# A nanobody against a glyoxalase-like enzyme

The site considered here poses a problem of mixed chemistry. Charged side chains on short helices lie beside prolines and glycine-containing loops, and a binder must make up for the water it displaces from these largely polar surfaces. The target is a catechol 2,3-dioxygenase-like lactoylglutathione lyase family enzyme from Actinomycetota, and the binder is a nanobody of 115 residues. All structures and binding outcomes here are computed, not measured.

Target sequence: MQISNVLAGVAVSDLPRARRWYESLFGRGVDAEPMAGLVEWHTPGGVVQLVSDPERAGGSLVTLQVPDARQALTELAERDGPTVDLDDTTSDKVLFARVTDPDGNAITVVQVREGVRLSP

Starting nanobody: EVQLVESGGGLVQTGDSLRLSCAASGSTSNIQNMAWFRQAPGKQRELVARVVTGYPPYYADFAKVRFTISRDTAKQTVYLQMSSLRPEDTAVYYCAVVLSNTFYWGQGTQVTVSS

Predicted structure:
Amino acid sequence: MQISNVLAGVAVSDLPRARRWYESLFGRGVDAEPMAGLVEWHTPGGVVQLVSDPERAGGSLVTLQVPDARQALTELAERDGPTVDLDDTTSDKVLFARVTDPDGNAITVVQVREGVRLSP
Amino acid sequence: EVQLVESGGGLVQTGDSLRLSCAASGSTSNIQNMAWFRQAPGKQRELVARVVTGYPPYYADFAKVRFTISRDTAKQTVYLQMSSLRPEDTAVYYCAVVLSNTFYWGQGTQVTVSS
């Protein structure tokens, strides 16, 4: 199997409501709408898709690696997004926070600590 | 490790009301996402309503006016109040919950609306 990209799918119950929430999370509008019921944000590391799939909504688990998790969460709160605590004590390798979307999907914002290499 | 039991279905006439109940038991302390789905004969299962802790309830368009989802946290029970029932509401109604990103489904309760 030759894989050219990885896309993370997030199942949602109501695409318009979820789109507004994720536009706040990312601080910008969607990058693409390839078909009805599916929108995307394109990042240097991959694609985040919202897909209208009520039977799977709430079961998605996505981790977003960012260079500065505290700044990202501060900007999210400034855009009237959720206020969540940054965990900077559990791991000597990462800082992280869990953000729950309107369907209950688990979105983790993670920062790898400076000088840390996450290798297999 | 979560068991769901739906009840309250039955045979009713057009215009009647019903209240469906879904009692959750087992390891219920972290349930944040509870929903009702329905499946009519020969059709795909469809979302009726969803309640997620910290957010307003979501309703499908056909349910927005006539149906109300509510939750009794002390009883670990979710309800669907259905009013002004129509023959097209005839379906098996399923309760679903999400716990630790895993979906749990009830066995369903039949609702039949005669004209």

Residues are numbered sequentially along each chain, not by an antibody scheme. Each mutant is compared with the parent sequence, meaning the best design up to that point.

## Glutamine in place of Phe103

The binder's Phe103, in CDR3, rests against the target's Glu55, Arg56 and Gly59. Glutamine here may render the binder more potent than the parent sequence, and the mutation is carried forward. Gln103 hydrogen-bonds to the backbone of Glu55, while the binder's Tyr58 and Val98 gain contact with the target's Arg17 and Gly58, respectively. An amide probably suits this exposed backbone better than a ring that cannot form such a bond.

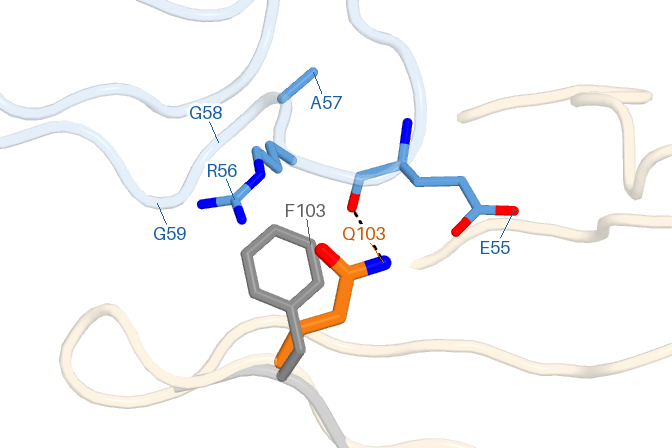
Glutamine in place of Phe103 near the target's Glu55 to Gly59, with the old side chain gray, the new one orange and target residues blue. The close-ups each come from a single predicted structure, whose polar contacts are dashed; only those that persist from model to model count as bonds in the text.

## Glutamate in place of Tyr55

The binder's Tyr55, in CDR2, hydrogen-bonds to the target's Trp21 and the backbone of Thr100, and lies against Thr100, Asp101 and Pro102. Our calculations indicate that glutamate strongly disfavors complex formation. No reliable pose emerges, plausibly because the ring is lost and a negative charge arrives near Asp101.

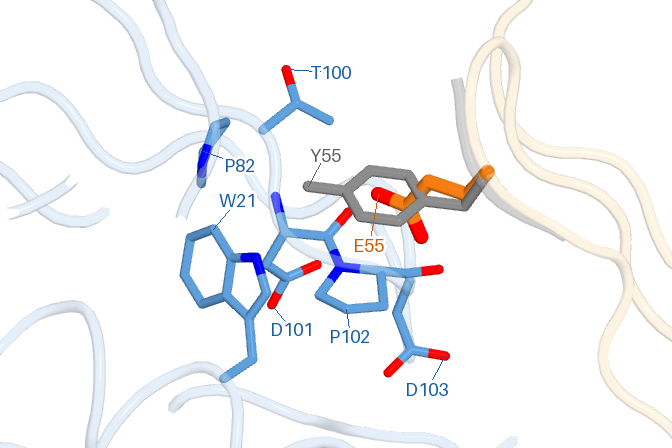
Glutamate in place of Tyr55, overlaid on the parent's pose, with the target's Trp21, Pro82 and Thr100 to Asp103.

## Methionine in place of Tyr58

The binder's Tyr58, also in CDR2, covers the target's Ser13, Asp14 and Arg17 and hydrogen-bonds to Asp14. Put simply, methionine is predicted to make the binder stick far less tightly. The model finds no convincing arrangement, perhaps because a flexible thioether supplies neither the flat face nor the hydroxyl of tyrosine.

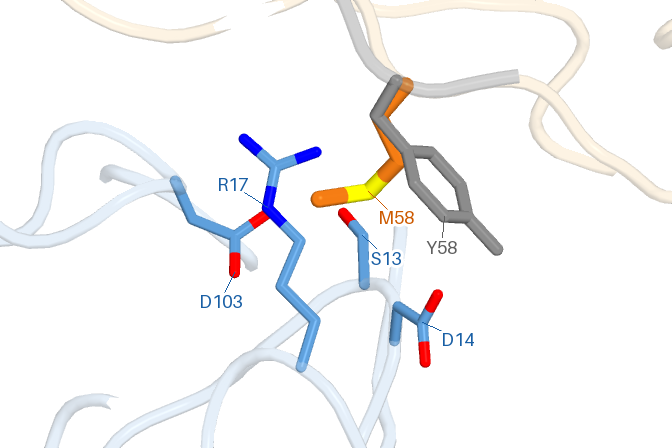
Methionine in place of Tyr58, with the target's Ser13, Asp14, Arg17 and Asp103.

## Asparagine in place of Arg50

The binder's Arg50, in CDR2, forms a salt bridge with the target's Asp103 and hydrogen-bonds to Ser13 and the backbone of Pro54. Asparagine may render the binder much less potent, and its position on the target becomes uncertain. Short and neutral, it presumably cannot span these partners or balance the aspartate's charge.

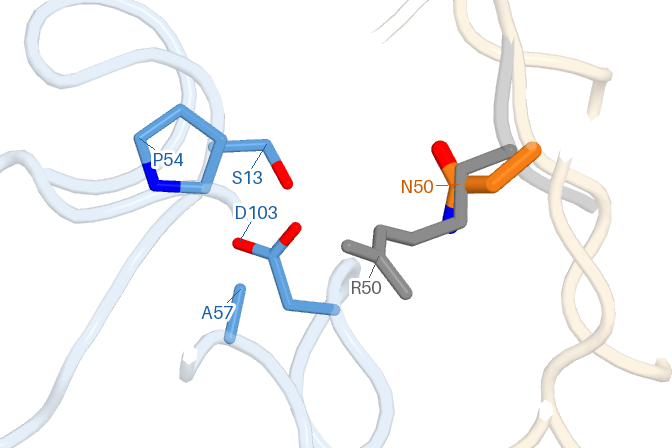
Asparagine in place of Arg50, overlaid on the parent's pose, with the target's Ser13, Pro54, Ala57 and Asp103.

## Glutamine in place of Met34

The binder's Met34, in CDR1, has no persistent contact with the target. Our calculations indicate that glutamine strongly favors complex formation, and this mutant becomes the parent sequence. Gln34 makes no steady contact either, but its neighbors gain some: Gln32 meets the target's Gly104 and hydrogen-bonds to its backbone, and Asn33 bonds to the backbone of the target's Ala57. The effect seems indirect, possibly a shift in how CDR1 sits.

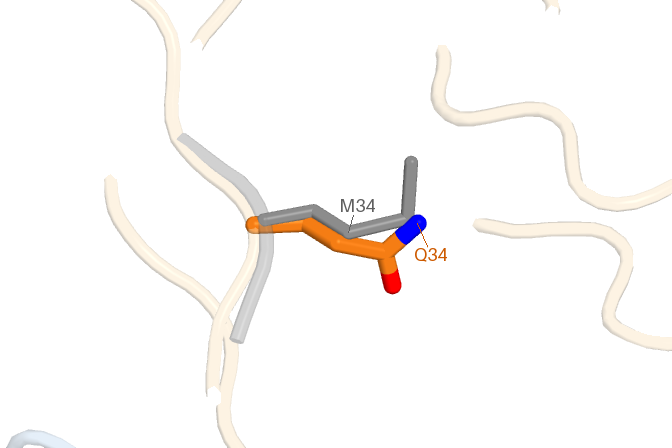
Glutamine in place of Met34, with no target residue near enough to be drawn.

## Arginine in place of Tyr55

In the new parent sequence, the binder's Tyr55 keeps its hydrogen bonds and lies against the target's Trp21, Thr100, Asp101 and Pro102. Put simply, arginine is expected to make the binder stick far less tightly. No dependable complex is modelled. Since both charges fare badly, loss of the phenol's fit is a likelier explanation than repulsion from Asp101 alone.

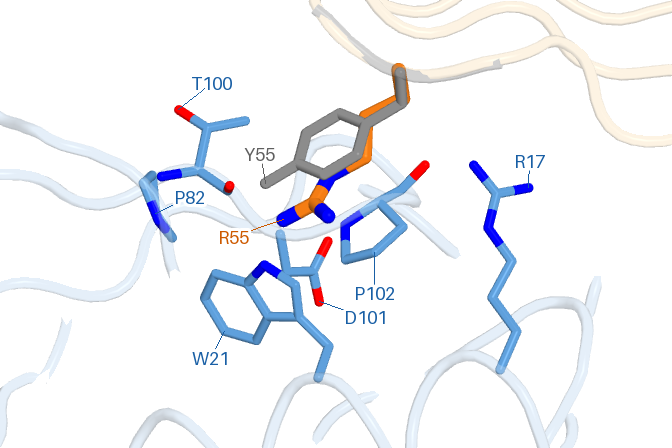
Arginine in place of Tyr55, overlaid on the parent's pose, with the target's Arg17, Trp21, Pro82 and Thr100 to Pro102.

## Alanine in place of Pro57

The binder's Pro57, in CDR2, only grazes the target's Arg17. Alanine may leave the binder about as potent as the parent sequence, which is retained. Ala57 is just as marginal a contact, suggesting that neither the interface nor the loop depends much on this proline ring.

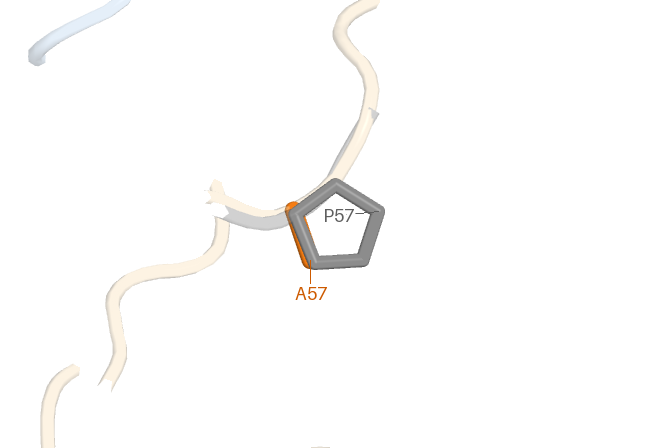
Alanine in place of Pro57, with no target residue near enough to be drawn.

## Serine in place of Gln32

The binder's Gln32 touches the target's Gly104 and hydrogen-bonds to the backbones of Gly58 and Gly104. Our calculations indicate that serine disfavors complex formation. Ser32 has no lasting contact, and the neighboring Asn33 loses its bond to the target's Ala57, although the binder's Arg45 gains contact with the target's Glu55. Serine is polar but apparently too short to reach across.

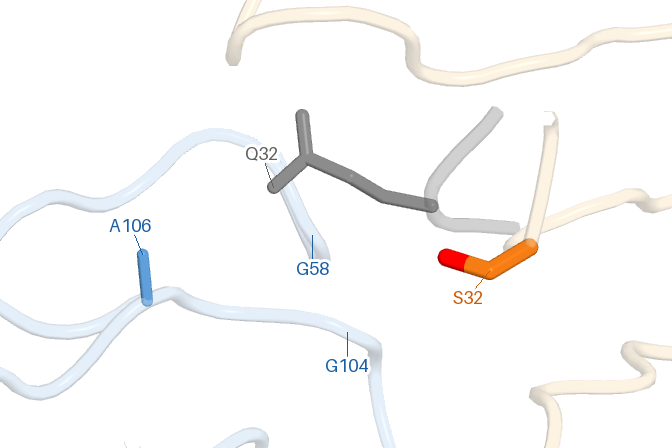
Serine in place of Gln32, with the target's Gly58, Gly104 and Ala106.

## Glutamine in place of Val98

The binder's Val98, in CDR3, sits against the target's Gly58. Put simply, glutamine is predicted to make the binder stick much less tightly. No well-defined pose results. Glycine allows a close approach, which may leave little room for a longer, polar side chain.

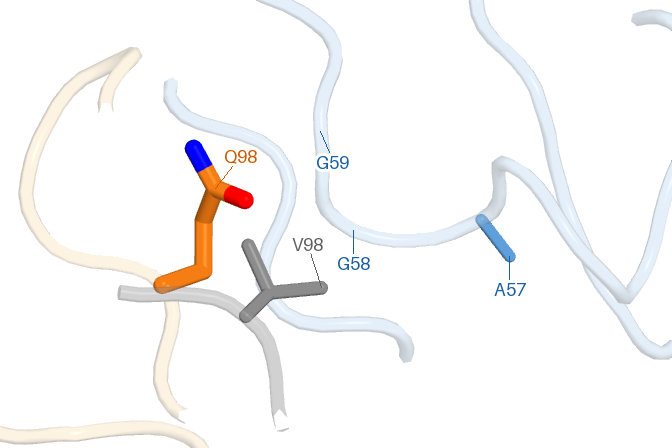
Glutamine in place of Val98, with the target's Ala57, Gly58 and Gly59.

## Arginine in place of Gln103

The binder's Gln103 hydrogen-bonds to the backbone of the target's Glu55. Arginine may render the binder far less potent, and the model cannot place this mutant with confidence. Although arginine donates hydrogen bonds, it may be too long here, and it could bring positive charge close to the target's Arg56.

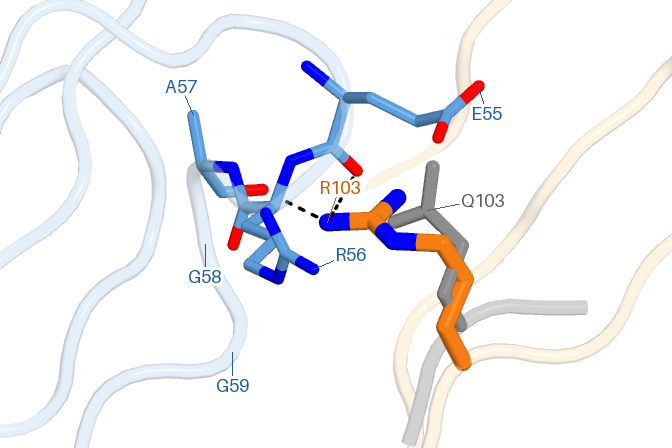
Arginine in place of Gln103, with the target's Glu55 to Gly59.

## Glutamate in place of Val98

The parent sequence still has Val98 against the target's Gly58. Our calculations indicate that glutamate strongly disfavors complex formation, with no reliable docking. Because neutral glutamine behaves similarly, the length and polarity they share probably matter more than charge.

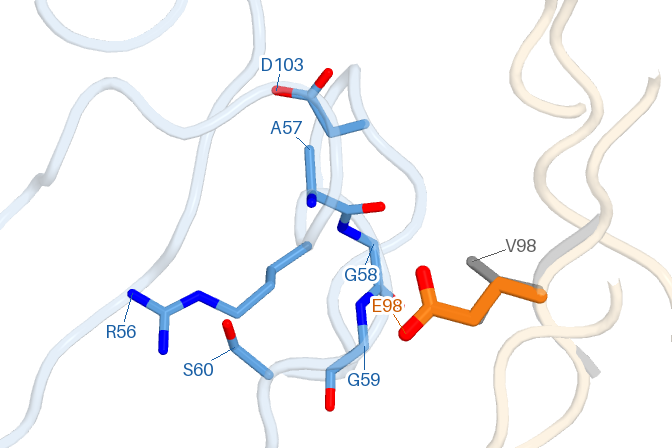
Glutamate in place of Val98, overlaid on the parent's pose, with the target's Arg56 to Ser60 and Asp103.

## Leucine in place of Tyr55

The binder's Tyr55 sets its ring against the target's Trp21 and Thr100 to Pro102, hydrogen-bonding to Trp21 and the Thr100 backbone. Put simply, leucine is expected to make the binder stick far less tightly. The pose is again unresolved, so hydrophobicity alone seems insufficient. The site probably needs the ring, the hydroxyl or both, which these mutants cannot distinguish.

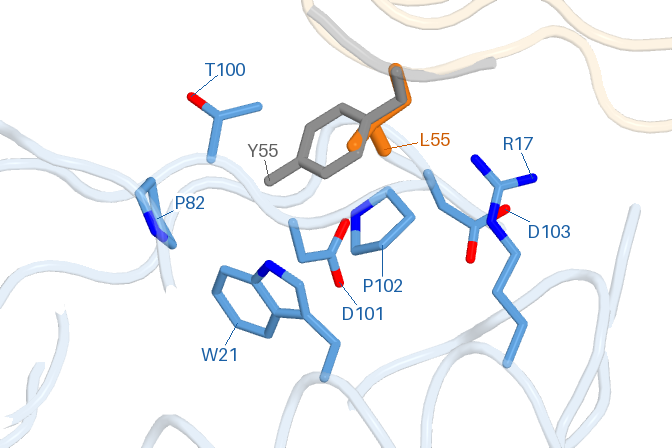
Leucine in place of Tyr55, overlaid on the parent's pose, with the target's Arg17, Trp21, Pro82 and Thr100 to Asp103.

## Histidine in place of Gln103

The binder's Gln103 engages the target through the backbone of Glu55. Histidine may render the binder more potent, and this mutant becomes the parent sequence. His103 hydrogen-bonds to the backbones of Glu55, Arg56 and Ala57 and leans on Arg56. Its compact imidazole appears to combine a flat surface, as in phenylalanine, with polarity, as in glutamine.

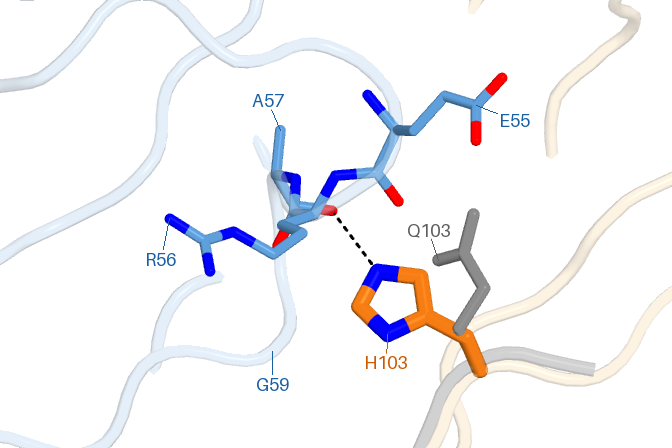
Histidine in place of Gln103, with the target's Glu55, Arg56, Ala57 and Gly59.

## Tryptophan in place of His103

The binder's His103 touches the target's Arg56 and bonds to the backbone from Glu55 to Ala57. Our calculations indicate that tryptophan strongly disfavors complex formation. No credible pose is found. Tryptophan, like arginine, has a donor group but is large, which suggests that space here is limited.

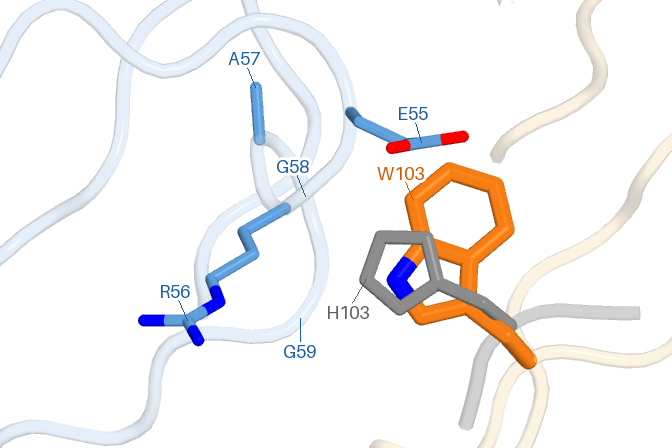
Tryptophan in place of His103, with the target's Glu55 to Gly59.

## Glutamine in place of Asn101

The binder's Asn101, in CDR3, lies against the target's Gly59. Put simply, glutamine is predicted to make the binder stick about as before, and it is not adopted. Gln101 keeps the contact, so the extra methylene seems tolerated. The backbone bond from the binder's Pro56 to the target's Arg17 disappears, at no evident net cost.

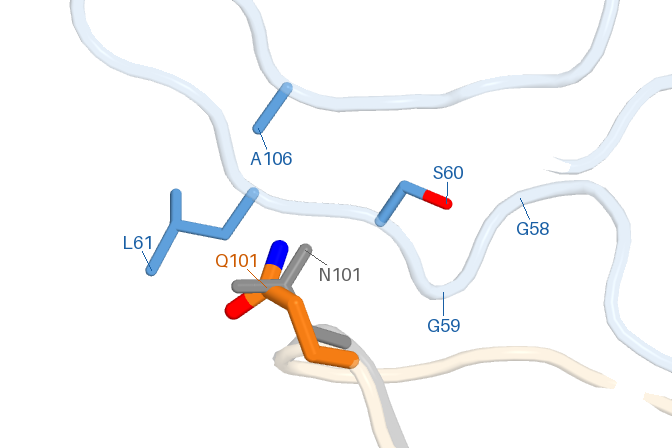
Glutamine in place of Asn101, with the target's Gly58 to Leu61 and Ala106.

## Aspartate in place of Pro56

The binder's Pro56, in CDR2, hydrogen-bonds through its backbone to the target's Arg17. Aspartate may leave the binder about equally potent, and the parent sequence stands. Asp56 keeps the bond but forms no salt bridge with Arg17. A contact made by the main chain probably depends little on the side chain.

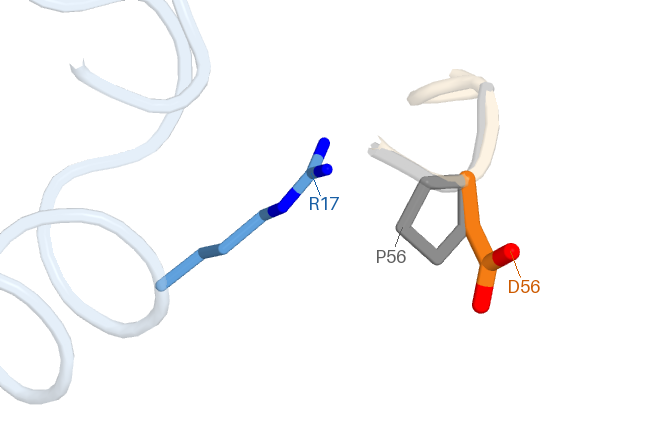
Aspartate in place of Pro56, with the target's Arg17.

## The resulting design

The best design carries glutamine in place of Met34 and histidine in place of Phe103. Its interface is modelled with confidence, and it is predicted to bind far better than the starting nanobody.

Final sequence: EVQLVESGGGLVQTGDSLRLSCAASGSTSNIQNQAWFRQAPGKQRELVARVVTGYPPYYADFAKVRFTISRDTAKQTVYLQMSSLRPEDTAVYYCAVVLSNTHYWGQGTQVTVSS

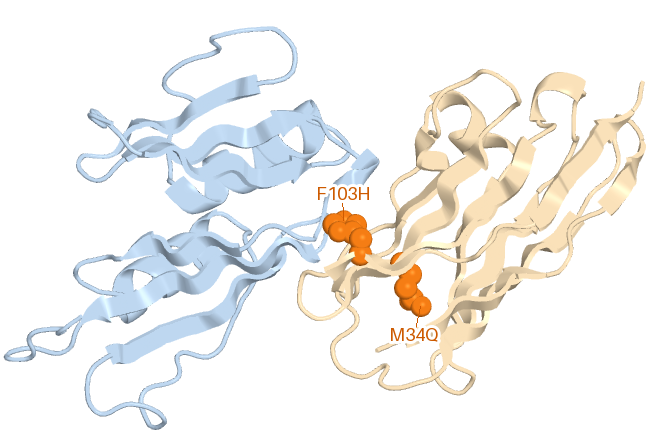
The whole final complex, with the target pale blue, the binder pale orange and the side chains that differ from the start as orange spheres.

## What this target asks of a binder

The predictions favor keeping three CDR2 residues of the binder: Arg50 opposite the target's Asp103, Tyr55 against Trp21 and Pro102, and Tyr58 over Ser13, Asp14 and Arg17. Along the target's Glu55 to Gly59, they favor small, nonpolar valine at binder position 98 and a moderately sized hydrogen-bonding residue at 103, histidine above all. In CDR1 they favor glutamine at 32, for its reach to the target's backbone, and at 34, apparently for an indirect effect.

The binder's framework residues Phe37, Arg45, Leu47 and Trp105 cover the target's Pro54 and Glu55, though their importance is untested. Binder positions 56, 57 and 101 each tolerate the one mutation tried. The models argue against replacing either tyrosine with a nonaromatic residue, shortening Arg50 or Gln32, putting long polar side chains at 98, or crowding 103 with arginine or tryptophan.